The target is an energy-coupling factor ABC transporter ATP-binding protein from Micrococcaceae, possibly a single domain of it.

Target sequence: MPTVAEDIDLSLRRAAAVEGSALSGEQRLERIRELLRERGLEHLENQSVFTLSGGEKQLAALTSVLAARPQILLLDEPTTLLDLRNRARLLKHLESLDQMLVLSTHDLDLAASCDEAVIIHDGRLLAQGDAGQLVQQYRTWCAEGFPNEGASEDPDSSGGAHGR

Starting minibinder: MRIFSLELPEEFAEFLKGKKFLNVIRLKSDEKLSEEEKERLFKKAIKLFVKRKMKEKGLSGDGVDEYFEELEIFVFEFR

Predicted complex (target, then binder):
Amino acid sequence: MPTVAEDIDLSLRRAAAVEGSALSGEQRLERIRELLRERGLEHLENQSVFTLSGGEKQLAALTSVLAARPQILLLDEPTTLLDLRNRARLLKHLESLDQMLVLSTHDLDLAASCDEAVIIHDGRLLAQGDAGQLVQQYRTWCAEGFPNEGASEDPDSSGGAHGR
Amino acid sequence: MRIFSLELPEEFAEFLKGKKFLNVIRLKSDEKLSEEEKERLFKKAIKLFVKRKMKEKGLSGDGVDEYFEELEIFVFEFR
């Protein structure tokens, strides 16, 4: 049963193996403590991952992934199971990151806060572009119906005449 | 929450510079996607974004499709 620190250490050791540059055990512990401190999780260092609250589990999991210093993070439905308090904590954390984030979400306020978006329906691209505009388009489709799946009719052709 | 990551060559990653979020909105009509299908959709979304940015800068985007066919996505799950 790993502690939070042990889980993060696995990610650090994975990253070191890929980079070919190993940190000593003492250096890794210092890095783990820094990562936890940055996220307000230092009190959880020696706690079992199985005893964490839902919000704590998500922040610890994010911390563990970030220890590997990924270029791009892909988050699948990051807010769906969160109450308002934990949603706010997660979003504040995500806003502080300098990695590119790719989200899959039905949380339309979160989606509208993104730079750009794609809308995929039944495995097909329906639209892509500015996230705010696409969220408005999505709301309209929810109220009035989605485009047909006809292969000869591309939703981008009807929307592309306006530019920007 | 499920977390994935991927690594891109520097020439593709450069087009992501300054972008914080790229949203993939999955419609409810097909709620049960396999993990492989979700990974494919993430790769497709990123590929389309890269091609769009290259087109905006006057670049051809040649080779992008082949790269994304072989791209590996690393999945992190925390239970």

Nothing here is measured in a lab: every structure and every outcome is a computed prediction.

The starting minibinder is the initial reference, and the first candidate swaps Ser5→Gly + Leu27→Tyr + Phe49→Ile. Ser5 grazes the target's Pro70, Leu27 rests against its Ile119, Tyr138 and Phe146, and Phe49 lies on its Met100 and Glu116. Per the model, binding moves downward, and the reference stays. No reliable pose emerges, so we can only suspect that tyrosine crowds its site or that glycine loosens the binder's first strand.

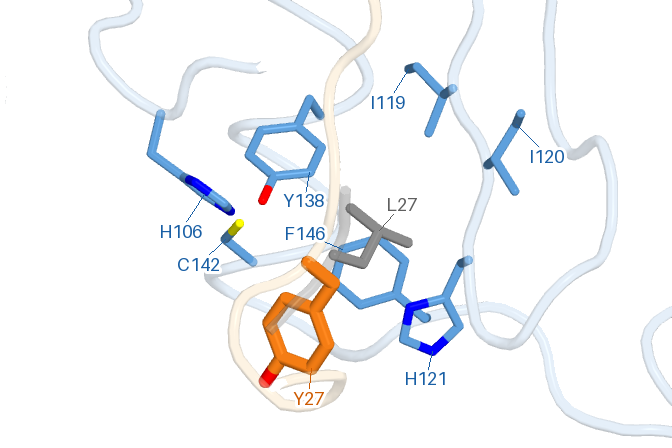
Leu27→Tyr near the target's Ile119, Tyr138 and Phe146, with the old side chain gray, the new one orange and target residues blue. Only one of the repeated predictions is pictured each time, with dashes for its possible hydrogen bonds; a bond that most other predictions lack is treated as absent in the text.

Next comes Leu8→Gly + Ile46→Ala + Phe76→Glu + Arg79→Lys. Leu8, Ile46 and Phe76 touch the target's Ile72, Val102 and Val65 respectively, while Arg79 hardly reaches it. Carrying these swaps, the binder is predicted to be severely impaired against the reference, and we drop them. The model cannot place it with confidence. Stripping hydrophobic cover from several nonpolar patches at once is a plausible cause.

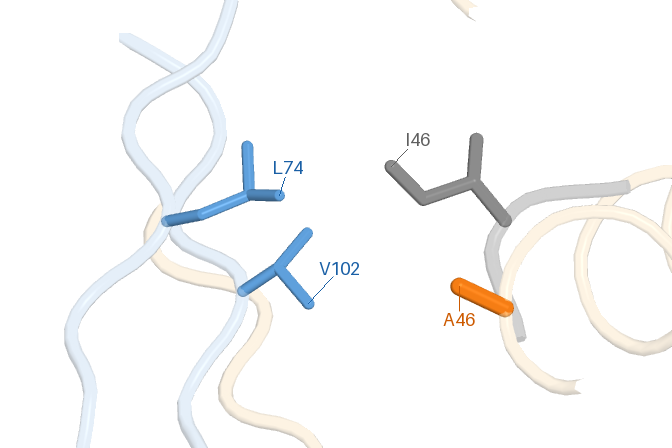
Ile46→Ala beside the target's Leu74 and Val102, with the candidate laid onto the reference pose.

Consider Glu7→His + Lys19→Leu + Lys20→Leu + Arg26→Ser. Glu7 touches the target's Gln71, and Lys20 hydrogen-bonds to its backbone around Glu95. Lys19 forms a salt bridge with the target's Glu116, as Arg26 does with its Asp76 and Glu77. The predicted outlook is strongly negative, so the reference holds. Again the pose is uncertain, but removing so much positive charge opposite acidic residues may be costly.

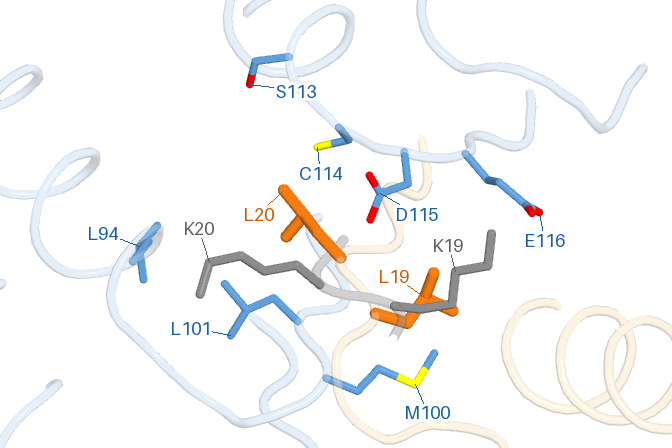
Lys20→Leu and Lys19→Leu near the target's Leu94, Asp115 and Glu116.

Now take Ser5→Thr + Ala13→Leu + Val24→Ile. Ser5 makes only glancing contact and Ala13 nothing steady. Val24, in the binder's second strand, pairs through its backbone with the target's Leu103 and Thr105 and touches its Val118. Modelled binding moves sharply upward, and this candidate becomes the reference. Thr5 settles on the target's Pro70, Leu13 reaches its Gln71 and Ile72, and Ile24 adds its Val102 and Ser104. Each larger side chain seems to fill spare room, though we cannot divide the credit.

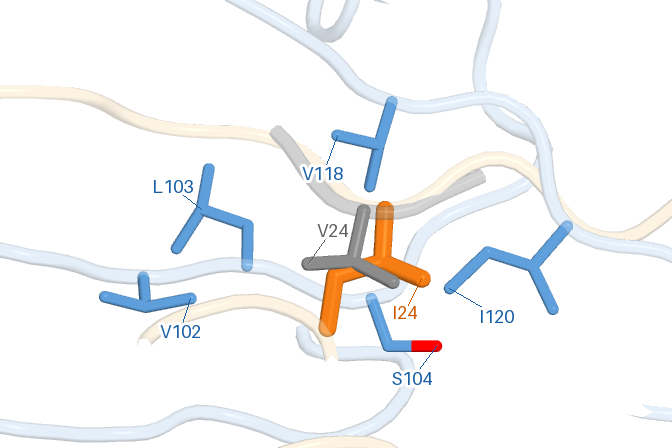
Val24→Ile among the target's Val102, Ser104 and Val118.

The next candidate is Arg26→Leu + Leu27→Phe + Lys28→Arg. Arg26 pairs with the target's Glu77, Leu27 hydrogen-bonds through its backbone to the target's Ile120, and Lys28 leans on its His121. With these swaps, predicted binding is badly impaired, and the reference is unchanged. The salt bridge is gone, and Leu26 takes the backbone bonds to the target's Val118 and Ile120 that belonged to Ile25 in the starting design. Phe27 touches just the target's Ile120, and Arg28 makes little contact. The strand appears to have slipped out of register, meaning that its residues now face different partners.

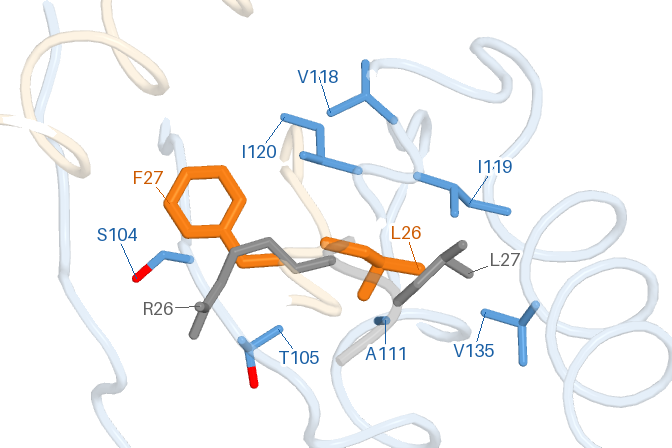
Leu27→Phe and Arg26→Leu near the target's Val118, Ile119 and Ile120, with the old binder laid onto the new pose.

We turn to Phe21→Lys + Leu48→Ala. Phe21 sits against the target's Leu94, Glu95, Leu101 and Cys114, and Leu48 against its Leu125. The computed outlook is positive, and we adopt both swaps. Lys21 still touches the target's Leu101 and Cys114, while adding a salt bridge to its Glu95 and a hydrogen bond to its Ser113. Ala48 keeps the contacts leucine had. Lysine, a hydrocarbon stem with a charged tip, plausibly suits this partly polar site, although it is not tested alone.

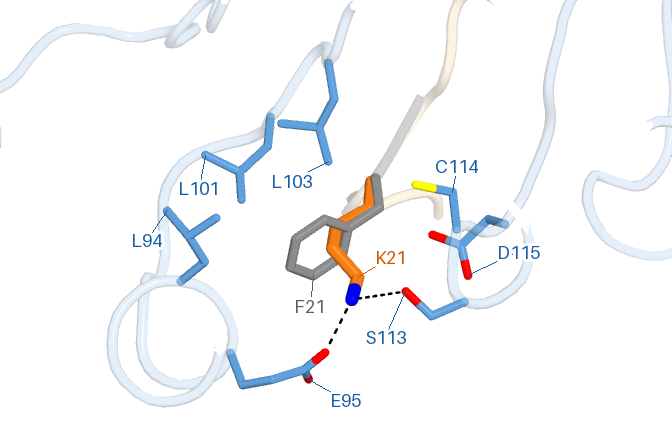
Phe21→Lys near the target's Glu95, Leu101, Ser113 and Cys114.

Next is Leu6→Val + Leu8→Val + Lys21→Glu. The leucines touch the target's Leu74 and Ile72 respectively, and Lys21 bridges to its Glu95. Per the model, binding moves steeply downward, so we keep the reference. Both valines stay in contact, but Glu21 loses the lysine's interactions and sits near the target's Asp115. The binder's neighboring Lys20 also loses its backbone bonds. Charge repulsion is the likeliest explanation.

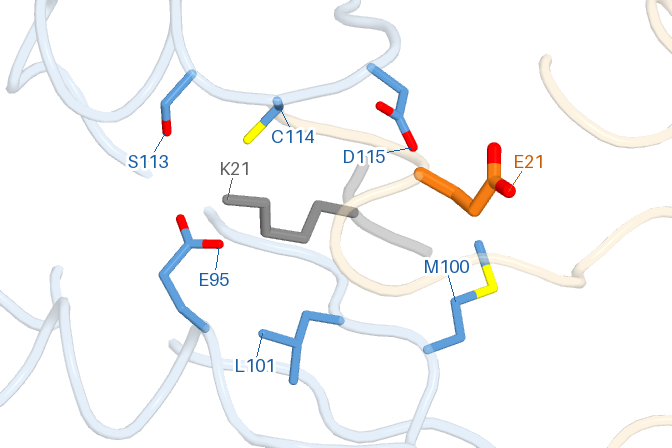
Lys21→Glu near the target's Glu95, Ser113 and Asp115.

Now consider Leu22→Ala + Asn23→Ala + Ile24→Val + Leu27→Val. All four make backbone hydrogen bonds to the target. The side chains of Leu22 and Ile24 touch its Val102, Asn23 faces its Ala111, Cys114 and Ala117, and Leu27 reaches its Tyr138 and Trp141. Carrying this set, the binder is predicted to improve, and it becomes the reference. The backbone bonds all survive, and Ala23 keeps asparagine's partners, while the other three give up some packing. Contacts alone do not explain the gain; perhaps smaller side chains seat the strand more easily. Ile24 is evidently not essential here.

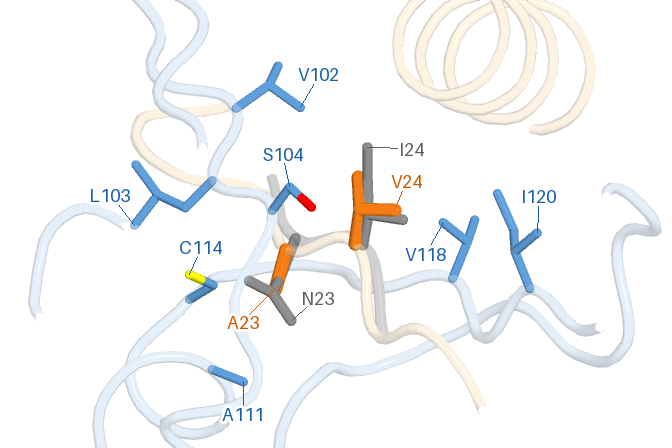
Asn23→Ala and Ile24→Val near the target's Ser104, Ala111, Cys114 and Val118.

In Lys19→Leu + Arg52→Lys, both original residues form salt bridges with the target's Glu116. The predicted outlook is neutral, and the reference stays. Leu19 lies on the target's Met100, Asp115 and Glu116, while Lys52 keeps its bridge and the binder's Lys53 gains one. Nearby positive charges seem able to stand in for one another.

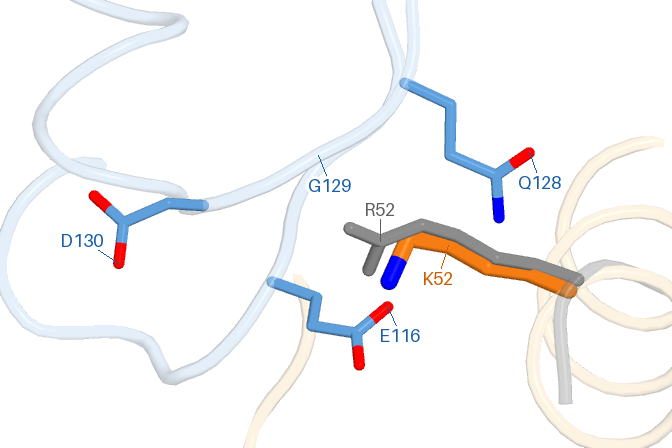
Arg52→Lys near the target's Glu116, Gln128 and Gly129.

A related candidate is Lys19→Leu + Asp30→Thr + Arg52→Lys. Lys19 and Arg52 again start on the target's Glu116, and Asp30 has no lasting contact. Modelled binding moves neither up nor down, so nothing is carried forward. Thr30 stays clear of the target, and Lys52 touches only its Gln128. The binder's Lys53 again bridges to that glutamate, which may compensate.

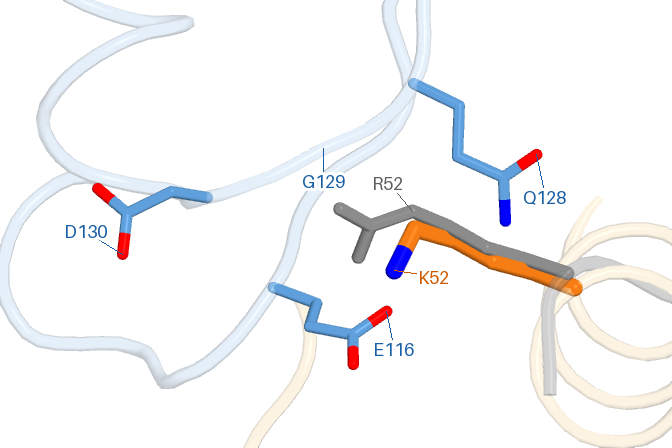
Arg52→Lys beside the target's Glu116 and Gln128.

Take Leu6→Ala + Arg52→Lys + Phe78→His. Leu6 touches the target's Leu74, Arg52 bridges to its Glu116, and Phe78 nestles among its Asp7, Val49, Lys57, Ala60 and Ala61. With these swaps, predicted binding is essentially unchanged, and the reference remains. Ala6 gains a backbone bond to the target's Ile72, Lys52 loses the bridge, and His78 trades broad packing for a hydrogen bond to the target's Asp7. Gains and losses may cancel.

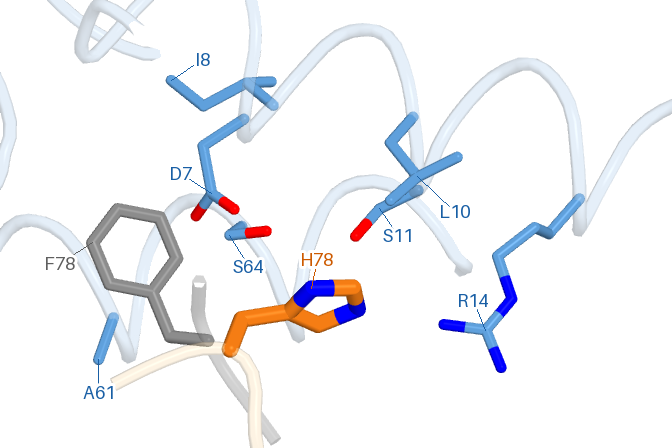
Phe78→His near the target's Asp7, Ala61 and Ser64.

Next comes Lys28→Glu + Lys38→Met. These lysines form salt bridges with the target's Asp122 and Asp76 respectively. The computed outlook is neutral, and we retain the reference. Glu28 hydrogen-bonds to the target's His121 and the backbone of its Asp122, despite the like charge. Met38 still touches the target's Asp76, which now pairs with the binder's Arg2. Both original bridges look replaceable.

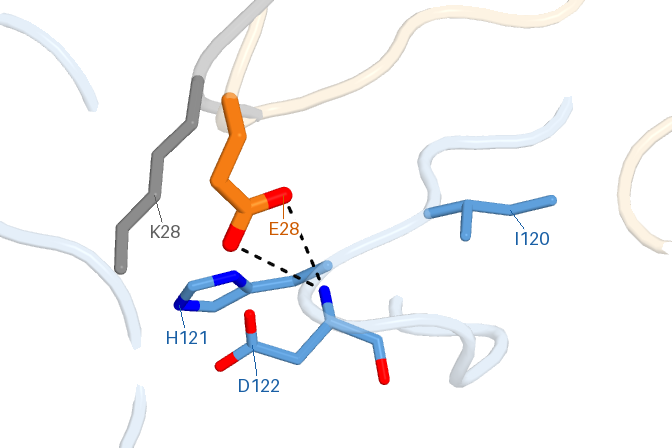
Lys28→Glu beside the target's His121 and Asp122.

Consider Thr5→Ala + Phe78→Tyr. Thr5 rests on the target's Pro70, and Phe78 lies between its Val49, Lys57 and Ala60. Per the model, binding moves downward, and the swaps are discarded. Ala5 only brushes the target, and Tyr78 retains just its Asp7 and Ala61. Histidine at 78 also shed packing without a net penalty, so the cost may lie in losing threonine or in accommodating tyrosine's hydroxyl.

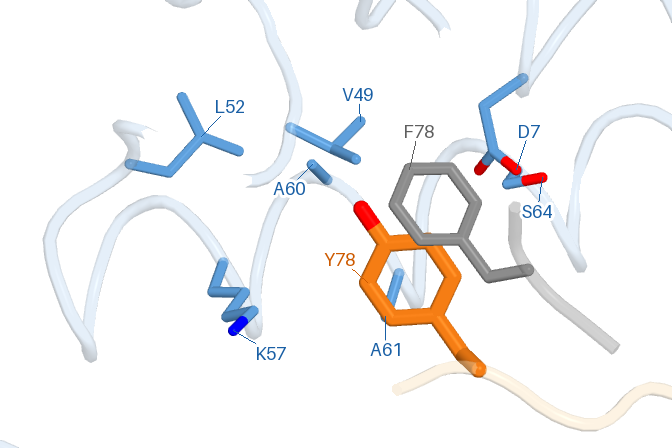
Phe78→Tyr among the target's Asp7, Val49, Lys57 and Ala61.

We turn to Met1→Leu + Lys21→Leu + Ala23→Phe. Met1 touches the target's Gln58, Leu75 and Pro78, Lys21 bonds to its Ser113 and Asp115, and Ala23 faces its Ala111, Cys114 and Ala117. So altered, the binder is predicted to be greatly impaired, and the reference stands. Leu1 loses the target's Leu75, and the pose shifts: Leu21 takes the backbone partners of the binder's Ala22, and Phe23 those of its Val24. A ring probably cannot fit where alanine sat, which would encourage the slip.

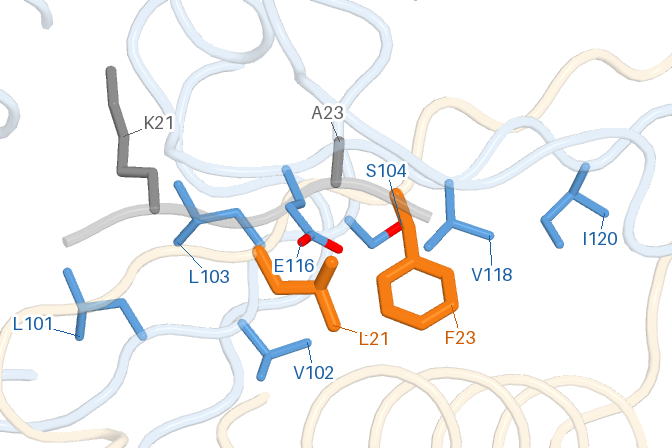
Lys21→Leu and Ala23→Phe near the target's Leu101, Leu103 and Val118, with the old binder laid onto the new pose.

In Ala22→Asn + Ser29→Asp, Ala22 starts with backbone bonds to the target's Leu101 and Leu103, and Ser29 touches its His106. The predicted outlook is negative, so the reference is kept. Asn22 preserves the bonds, while Asp29 has no steady contact. Position 22 has accommodated both leucine and alanine, so polarity is a likelier problem than size. The added negative charge at 29, facing an acidic target, could also contribute.

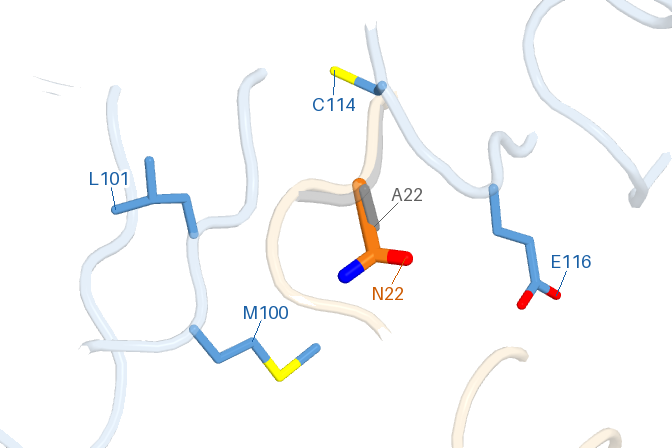
Ala22→Asn near the target's Met100, Leu101 and Glu116.

Now take Lys21→Phe + Phe49→Asn. Lys21 bonds to the target's Ser113 and Asp115, and Phe49 covers its Glu116, Ala117 and Val118. Modelled binding moves far downward, and the reference stays. Asn49 offers only a hydrogen bond to the target's Glu116, while Phe21 slips into the backbone pairing with its Leu101 and Leu103. Phe21 sat in register in the starting design, so context seems to matter: it may now be drawn to the surface that Phe49 vacates.

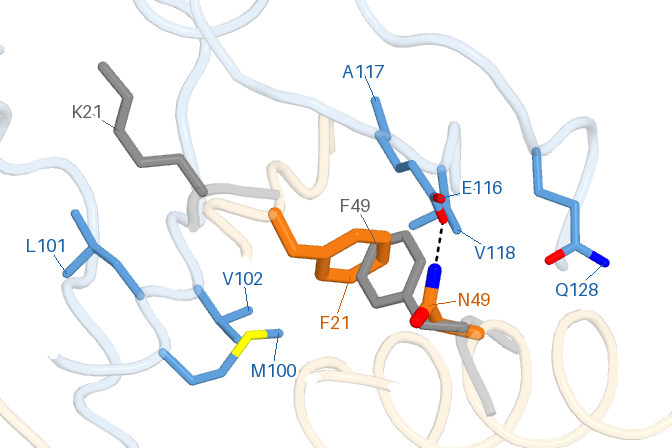
Lys21→Phe and Phe49→Asn near the target's Leu101, Glu116 and Val118.

The best design overall carries Ser5→Thr + Ala13→Leu + Phe21→Lys + Leu22→Ala + Asn23→Ala + Leu27→Val + Leu48→Ala, with position 24 back at valine. It is predicted to bind far better than the start, and its modelled interface is confident.

Final sequence: MRIFTLELPEEFLEFLKGKKKAAVIRVKSDEKLSEEEKERLFKKAIKAFVKRKMKEKGLSGDGVDEYFEELEIFVFEFR

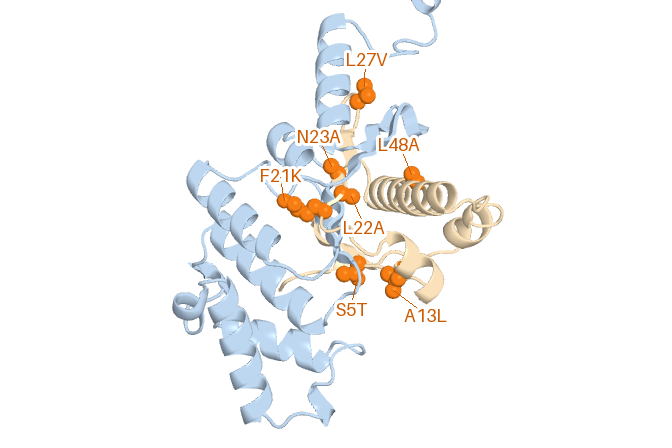
The final complex, with the target pale blue, the binder pale orange and side chains that differ from the start as orange spheres.

What the predictions favor, above all, is a binder strand held in register between the target's Leu101 to Thr105 and its Asp115 to Ile120. Along it, they prefer lysine at binder position 21, small nonpolar residues at 22 and 23, valine or isoleucine at 24, and a compact aliphatic residue at 27. The binder's first strand also pairs with the target's Leu74 and Asp76, with Thr5, Leu8 and Leu13 covering its Pro70 to Ile72. Phe49 over the target's Val118 and Phe76 on its Val65 appear worth keeping, as does some positive charge near its Glu116, although individual salt bridges at binder positions 19, 28, 38 and 52 can be traded.

The predictions disfavor candidates with a negative charge at binder position 21, rings at 23 or 27, a polar residue at 22, glycine or alanine at 5, or the loss of Arg26 or Phe49. Since every swap comes with others, these preferences are inferred from combinations.